# Editing a nanobody against barrier-to-autointegration factor-like protein

The target is barrier-to-autointegration factor-like protein from Heterocephalus glaber: MVTLGGPGGTKDMEPMSPGLRAFLSEPMGEKDVCWVDGVSRELAVNLVAKGFSKAYILLGQFLLMHKDEDEFQKWLIDCCGATECEARRSTTCLKEWCTCFL

The starting nanobody, numbered sequentially along its chain: QVKLEESGGGSVQTGGSLRLTCAASGRTSSIFFVGWFRQAPGKEREFVSGILWENGNTGYADSVKGRFTISRDNAKNTVDLQMNSLKPEDTAIYYCAAFGFSYDDGRYSIYIYWGQGTQVTVSS

Predicted complex (target, then binder):
């Protein structure tokens, strides 16, 4: 993996997960919700059951919560059955997408 | 192309009500989210309320919950914001924003379309 820093005195950055990199590498389009990094098969089933079949629909929910990361993560856990890891990763994925494309 | 037009702004006293309307025209079939945002003088634009087209879910900023209600009319392509129990801190220019898909050069992109804004002034 290529690091983002140089030798000596540089700031180390955690590598972007492959799923996050993939999601950010192309337009969101009509991708299914499972393309959002951090959304497991099991979480995707729950999300689809609640009407969040597409990535852009889940993005819309994040926007409804005014991009409040804590509120969105809590909603994913409490209402959609996400693990803490899934909630954190998927929230980061949508946040980074907004930074890159909005 | 989507065009948005806000209406319903004005001046009211504290405790009063106003109803804002956002009317969308053009290629509205690509819209998936409509939100109201506001900007007071010297402040950053902030989210007020939104509605998700696919499932009808709504959201509100904490400062307006219980006082504001967002609704839509799919036949008219309008989104309304009913603002009750208005306070001086609600004074701002209110903007409607629609998030939609645009297909260009073989790529889907998400664009934000903004209205011109409507002034809401709440006096003591």
């Amino acid at each position: 993996m290529v690091t983002l820093g140089g030798p000596g005195g540089t700031k180390d950055m955690e590598p972007m997960s492959p799923g996050l990199r993939a999601f950010l590498s192309e337009p969101m389009g009509e991708k299914d919700v499972c393309w959002v990094d951090g959304v497991s098969r099991e979480l995707a089933v729950n999300l689809v059951a609640k009407g969040f079949s597409k990535a852009y629909i889940l993005l819309g929910q994040f926007l409804l919560m005014h991009k409040d990361e804590d509120e969105f993560q809590k909603w994913l856990i409490d209402c959609c059955g996400a693990t803490e890891c899934e909630a954190r990763r998927s929230t980061t994925c949508l946040k980074e997408w907004c930074t890159c494309f909005l | 192309q989507v065009k948005l037009e806000e209406s319903g702004g004005g001046s009211v006293q504290t405790g009063g009500s106003l109803r804002l309307t956002c009317a969308a025209s053009g290629r509205t079939s690509s819209i998936f989210f409509v939100g109201w945002f506001r900007q007071a003088p010297g402040k950053e634009r902030e989210f007020v309320s939104g509605i998700l087209w696919e499932n009808g879910n709504t959201g509100y900023a904490d400062s307006v919950k219980g006082r504001f209600t967002i609704s839509r009319d799919n036949a008219k392509n309008t989104v309304d914001l009913q603002m009750n129990s208005l306070k001086p801190e609600d004074t701002a220019i209110y903007y409607c924003a629609a998030f939609g898909f645009s297909y260009d050069d073989g790529r889907y992109s998400i664009y934000i379309y903004w209205g011109q804004g409507t002034q809401v002034t709440v006096s003591s």

All structures and outcomes here are computed predictions, plausible but untested by experiment.

## Ile51→Tyr

The first design changes Ile51, a binder CDR2 residue that grazes target Leu64, to tyrosine. The edit is predicted to be advantageous, so this design becomes the parent, the best so far and the basis for further edits.

Tyr51 also only grazes Leu64. Elsewhere, binder Asp62 no longer sits near target Glu71, so reduced repulsion between these negative charges may explain the gain.

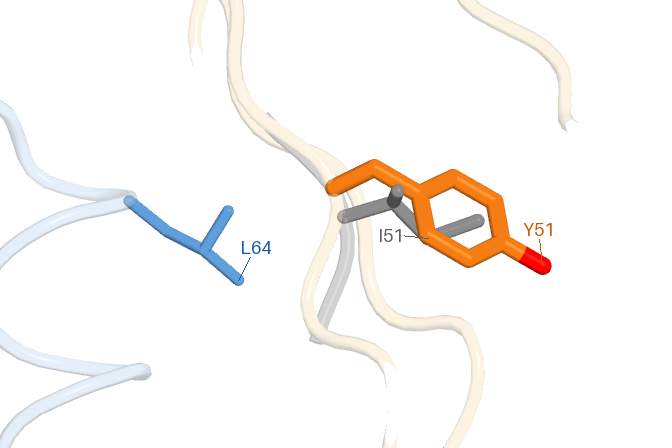
Ile51→Tyr beside target Leu64, with the old side chain in gray, the new one in orange and the target in blue. Throughout, dashed lines are the polar contacts of just the one model drawn; the description keeps to bonds found in a majority of the models.

## Phe32→Leu and Phe33→Leu

Two CDR1 rings become leucines: Phe32, which rests on target Tyr56 and Leu59, and Phe33, which covers target Leu63 and Leu64. Together the edits are expected to reduce affinity sharply, and the parent stays.

The model cannot place this binder reliably. Broad aromatic faces may be needed here, though the pair does not show which edit matters more.

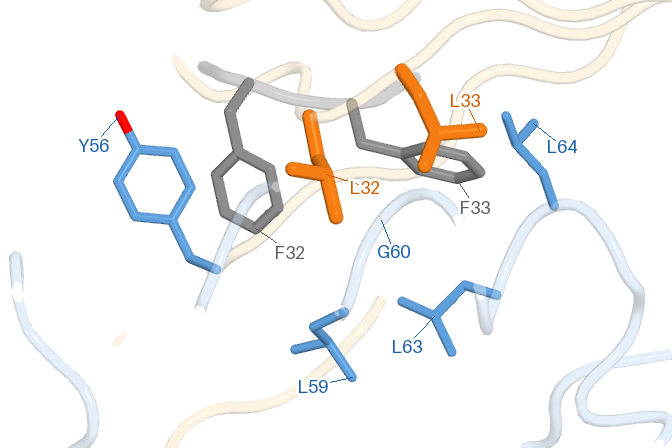
Phe32→Leu and Phe33→Leu with target Tyr56, Leu59, Gly60, Leu63 and Leu64.

## Tyr108→Lys

In CDR3, lysine replaces Tyr108, which skims Pro27 and Gly29 in a target loop. This design is predicted to bind much more tightly and becomes the parent.

Lys108 lies against target Glu30 and forms a salt bridge with it. The likely benefit is that a flexible, positive side chain finds a charged partner where the ring made little contact.

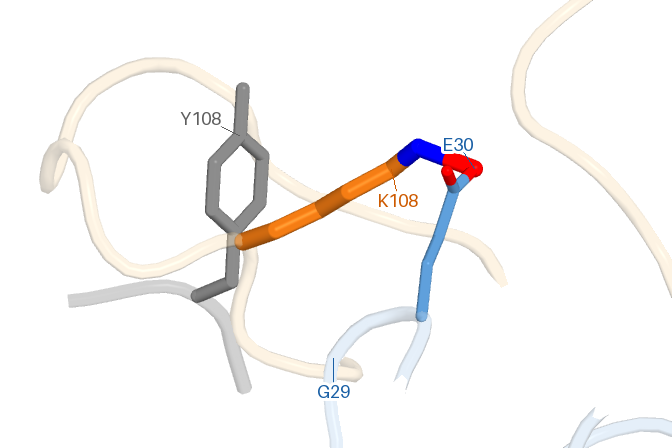
Tyr108→Lys with target Gly29 and Glu30.

## Gly50→Tyr

Binder Gly50, in faint contact with target Leu64, becomes tyrosine. The predicted effect is strongly negative, and the edit is dropped.

No dependable binding pose emerges. Glycine has no side chain, and there may be no room for a ring where CDR2 meets the target helix.

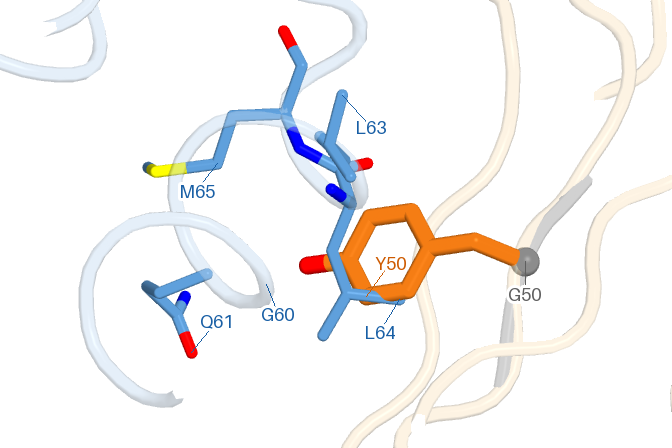
Gly50→Tyr laid onto the parent's pose, with target Gly60, Gln61, Leu63, Leu64 and Met65.

## Gly59→Ala

Another CDR2 glycine, Gly59, also brushes target Leu64 and here becomes alanine. This is predicted to be highly damaging, so glycine stays.

One added methyl group leaves the binder's placement uncertain. The position may be cramped, or it may need a backbone shape that glycine adopts most easily.

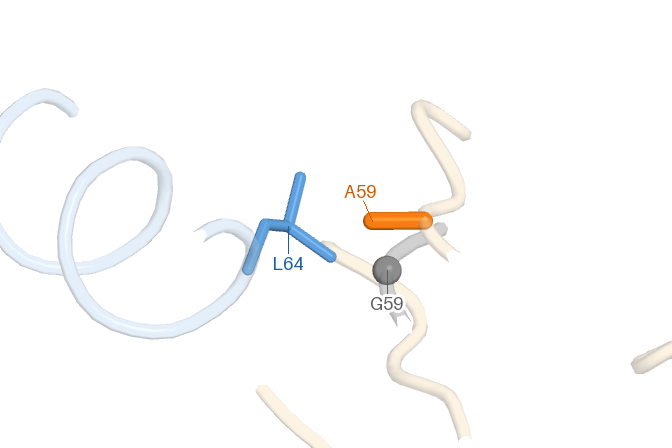
Gly59→Ala with target Leu64.

## Phe32→Leu

Leucine now replaces only binder Phe32, which lies against target Tyr56 in the current parent. The edit is predicted to diminish binding greatly and is discarded.

Leu32 still meets Tyr56, so the kind of contact seems to matter. A branched aliphatic group probably cannot reproduce the fit between two aromatic rings.

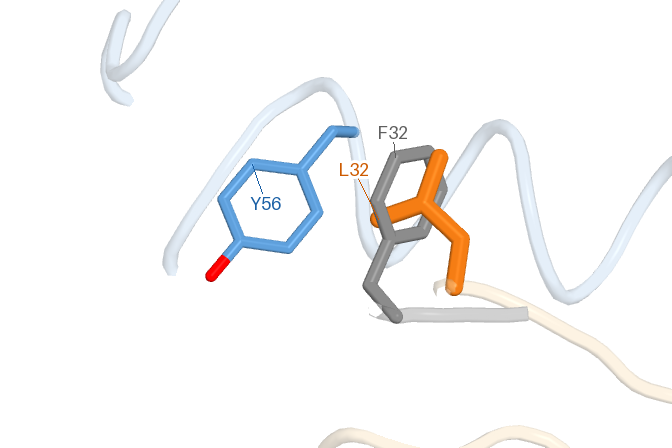
Phe32→Leu with target Tyr56.

## Ile110→Val

CDR3's Ile110 nestles against target Met28 and Trp97, and valine shortens it by one carbon. The design is predicted to bind more weakly, leaving the parent in place.

Val110 keeps Trp97 but loses Met28. Binder Phe32 and Phe33 pick up target Leu59 and Gly60, respectively, but apparently cannot offset the poorer filling of this hydrophobic patch.

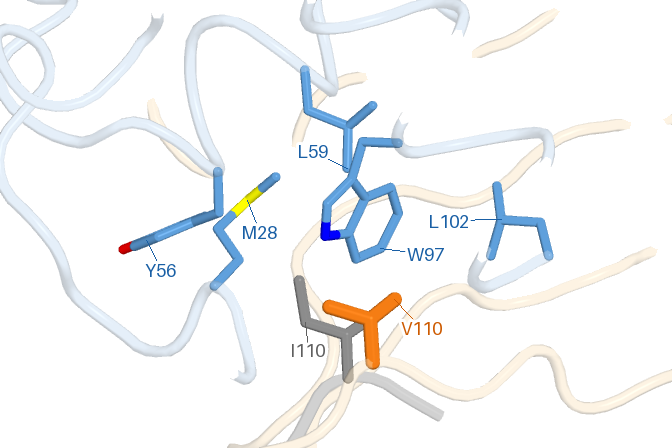
Ile110→Val with target Met28, Tyr56, Leu59, Trp97 and Leu102.

## Asn55→Phe

Phenylalanine replaces CDR2's Asn55, which only just reaches target Phe52. Affinity is expected to fall steeply, and the edit is not kept.

The ring settles against target Gly51 and Ile57, while binder Glu54 loses its own contact with Ile57. The new packing may come at the cost of disturbing the loop's existing fit.

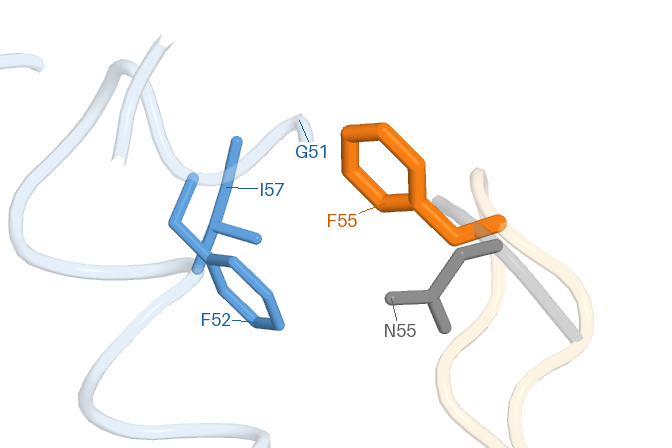
Asn55→Phe with target Gly51, Phe52 and Ile57.

## Glu54→Tyr and Thr58→Phe

This design puts tyrosine at binder Glu54, which leans on target Ile57, and phenylalanine at binder Thr58, which skirts target Leu64. The pair is predicted to be very damaging, and neither edit carries forward.

Tyr54 merely grazes target Tyr56, and Phe58 remains marginal to Leu64. Losing the Ile57 contact could contribute, as could poorly accommodated bulk at either position.

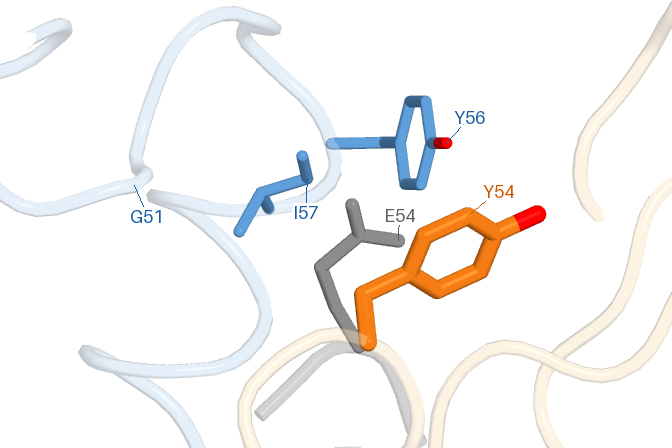
Glu54→Tyr with target Gly51, Tyr56 and Ile57.

## Leu52→Asn

Binder Leu52 sits on Gly60 and Leu64 of the target helix. Swapping it for asparagine is predicted to weaken binding substantially, so leucine remains.

Asn52 makes only glancing contacts with target Ile57, Gly60, Gln61 and Leu64, and binder Asn57 loses its hydrogen bond to Gln61. Binder Phe33 and Glu54 gain contacts with target Gly60 and Tyr56, respectively. Even so, a polar amide is probably a poor cover for this hydrophobic surface.

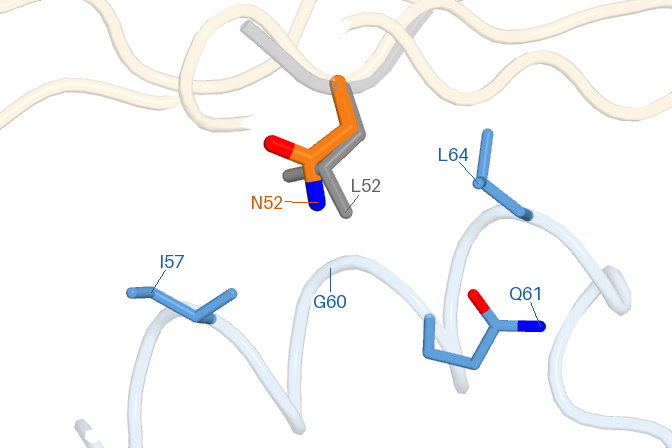
Leu52→Asn with target Ile57, Gly60, Gln61 and Leu64.

## Asn57→Ser and Gly59→Asp

Serine replaces binder Asn57, the hydrogen-bond partner of target Gln61, while aspartate replaces binder Gly59 near target Leu64. The predicted effect is heavily negative, and the parent stands.

The model finds no convincing pose. Serine may be too short for the hydrogen bond, but the earlier alanine result suggests that losing Gly59 could be enough.

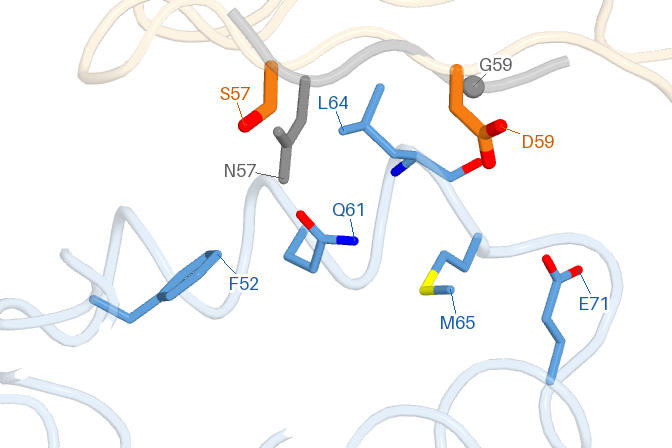
Asn57→Ser and Gly59→Asp with target Phe52, Gln61, Leu64, Met65 and Glu71.

## Gly50→Thr and Arg107→Lys

Binder Gly50, at the edge of target Leu64, becomes threonine, and binder Arg107, which lies along target Pro27, becomes lysine. This combination is expected to reduce affinity markedly and is set aside.

The pose is too uncertain to interpret. Crowding at position 50 would fit the tyrosine result, although the lysine's role is unresolved.

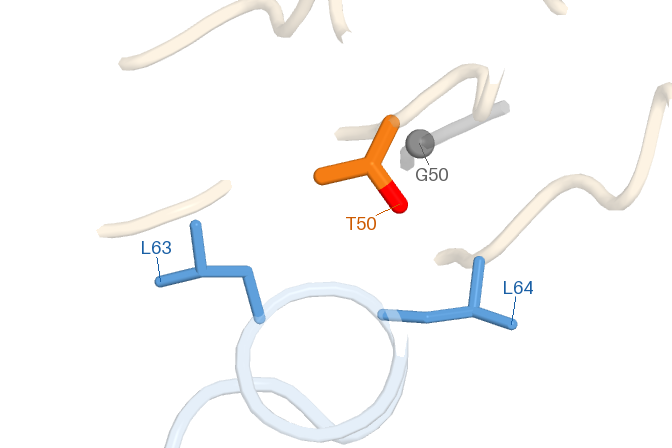
Gly50→Thr with target Leu63 and Leu64.

## Phe33→Ile and Gly50→Ser

Isoleucine replaces binder Phe33 over target Leu63 and Leu64, and serine replaces binder Gly50 beside Leu64. The design is predicted to bind far more weakly, so both edits are dropped.

Again the binder has no reliable placement. Every design altering either position shares this problem, so the lost ring, the added side chain or both could be responsible.

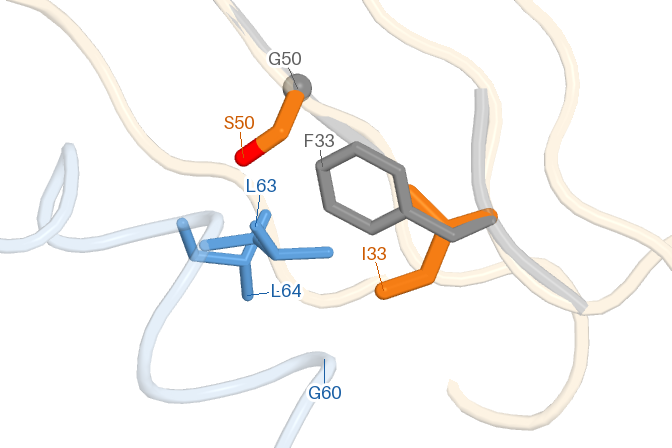
Phe33→Ile and Gly50→Ser laid onto the parent's pose, with target Gly60, Leu63 and Leu64.

## Phe32→Val

Binder Phe32, the partner of target Tyr56, becomes valine. A large loss of affinity is predicted, and phenylalanine is retained.

Val32 still contacts Tyr56, while binder Phe101, Ser109 and Ile110 gain contacts with target Glu30, Pro27 and Tyr56, respectively. As with leucine, a smaller aliphatic group seems unable to stand in for the ring.

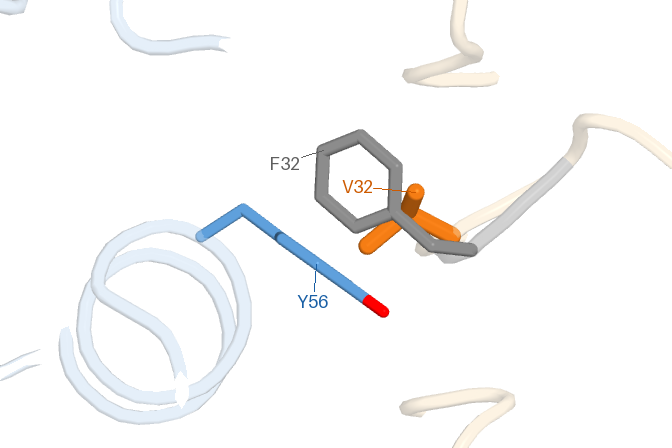
Phe32→Val with target Tyr56.

## Leu52→Met and Ile110→Val

Methionine replaces binder Leu52 on target Gly60 and Leu64, and valine replaces binder Ile110 on target Met28 and Trp97. The edits are predicted to diminish binding severely, and the parent is unchanged.

Met52 shifts to target Tyr56 and Ile57, and binder Asn57 loses its bond to target Gln61. Val110 keeps both partners this time. Since valine alone has a milder predicted cost, methionine probably adds harm by unsettling CDR2.

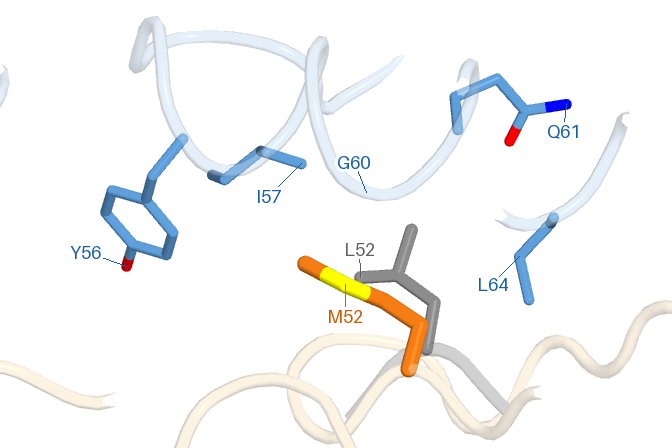
Leu52→Met with target Tyr56, Ile57, Gly60, Gln61 and Leu64.

## Asn55→Arg

Binder Asn55, lightly touching target Phe52, now becomes arginine. The edit is predicted to be strongly damaging and is left behind.

Arg55 hydrogen-bonds to the backbone of target Lys50 and lies against target Phe52 and Ile57. Yet binder Glu54 loses Ile57, just as with phenylalanine, suggesting that bulk here displaces its neighbor.

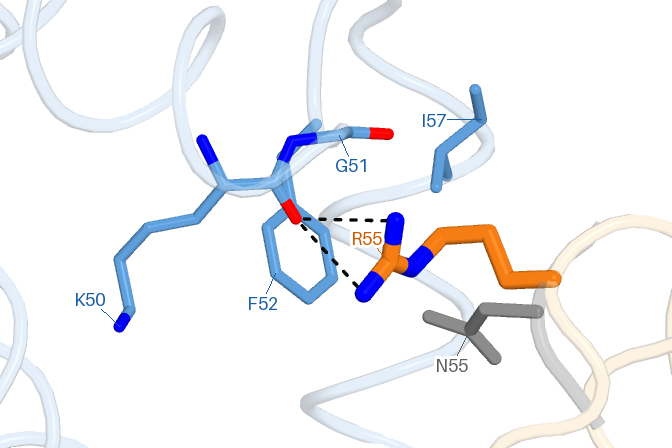
Asn55→Arg with target Lys50, Gly51, Phe52 and Ile57.

## Phe99→Tyr and Ser109→Tyr

Two CDR3 residues become tyrosine: Phe99, which presses against target Leu63 and Leu102, and Ser109, which brushes target Pro27. The pair is predicted to boost binding, and both edits are kept.

Tyr99 retains both leucines, while Tyr109 now rests on Pro27. Aromatic rings often pair well with proline, making that contact a plausible source of the gain, but neither edit is tested alone.

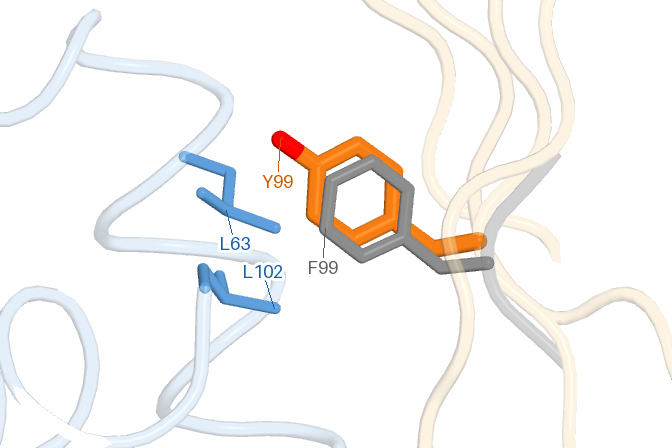
Phe99→Tyr with target Leu63 and Leu102.

## The resulting design

The best design carries Ile51→Tyr, Phe99→Tyr, Tyr108→Lys and Ser109→Tyr, and is predicted to bind much more tightly than the start, with a confidently modelled interface.

Its sequence: QVKLEESGGGSVQTGGSLRLTCAASGRTSSIFFVGWFRQAPGKEREFVSGYLWENGNTGYADSVKGRFTISRDNAKNTVDLQMNSLKPEDTAIYYCAAYGFSYDDGRKYIYIYWGQGTQVTVSS

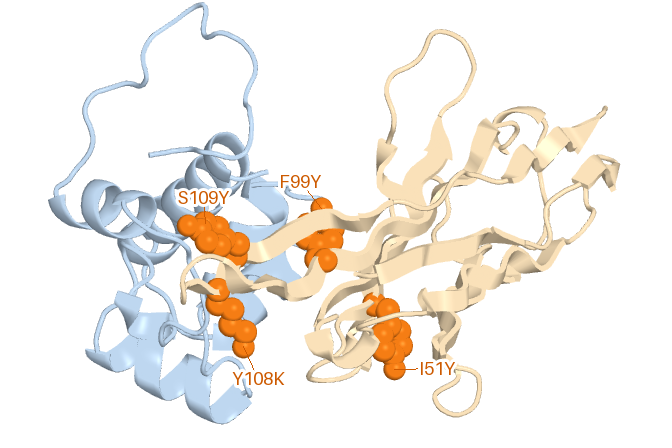
The final complex, with the target in pale blue, the binder in pale orange and side chains that differ from the start as orange spheres.

## What this target wants

The predictions favor hydrophobic cover for the target helix spanning Tyr56 to Leu64. On the binder, that means aromatic Phe32 against Tyr56 and Leu52 against Gly60 and Leu64, with rings at 33, 47 and 99 around Leu63 and Leu64. Binder Glu54 rests on target Ile57, and binder Asn57 hydrogen-bonds to target Gln61.

In CDR3, they favor a positive Lys108 for target Glu30 and isoleucine over valine at 110 for target Met28 and Trp97. The best design also sets Arg107 and Tyr109 against target Pro27, Phe101 against target Tyr56, and Ile112 against target Leu102.

They disfavor replacing binder Gly50 or Gly59, removing the CDR1 rings, making position 52 polar or adding bulk at 55. Extra contacts appear to help only when the existing fit survives.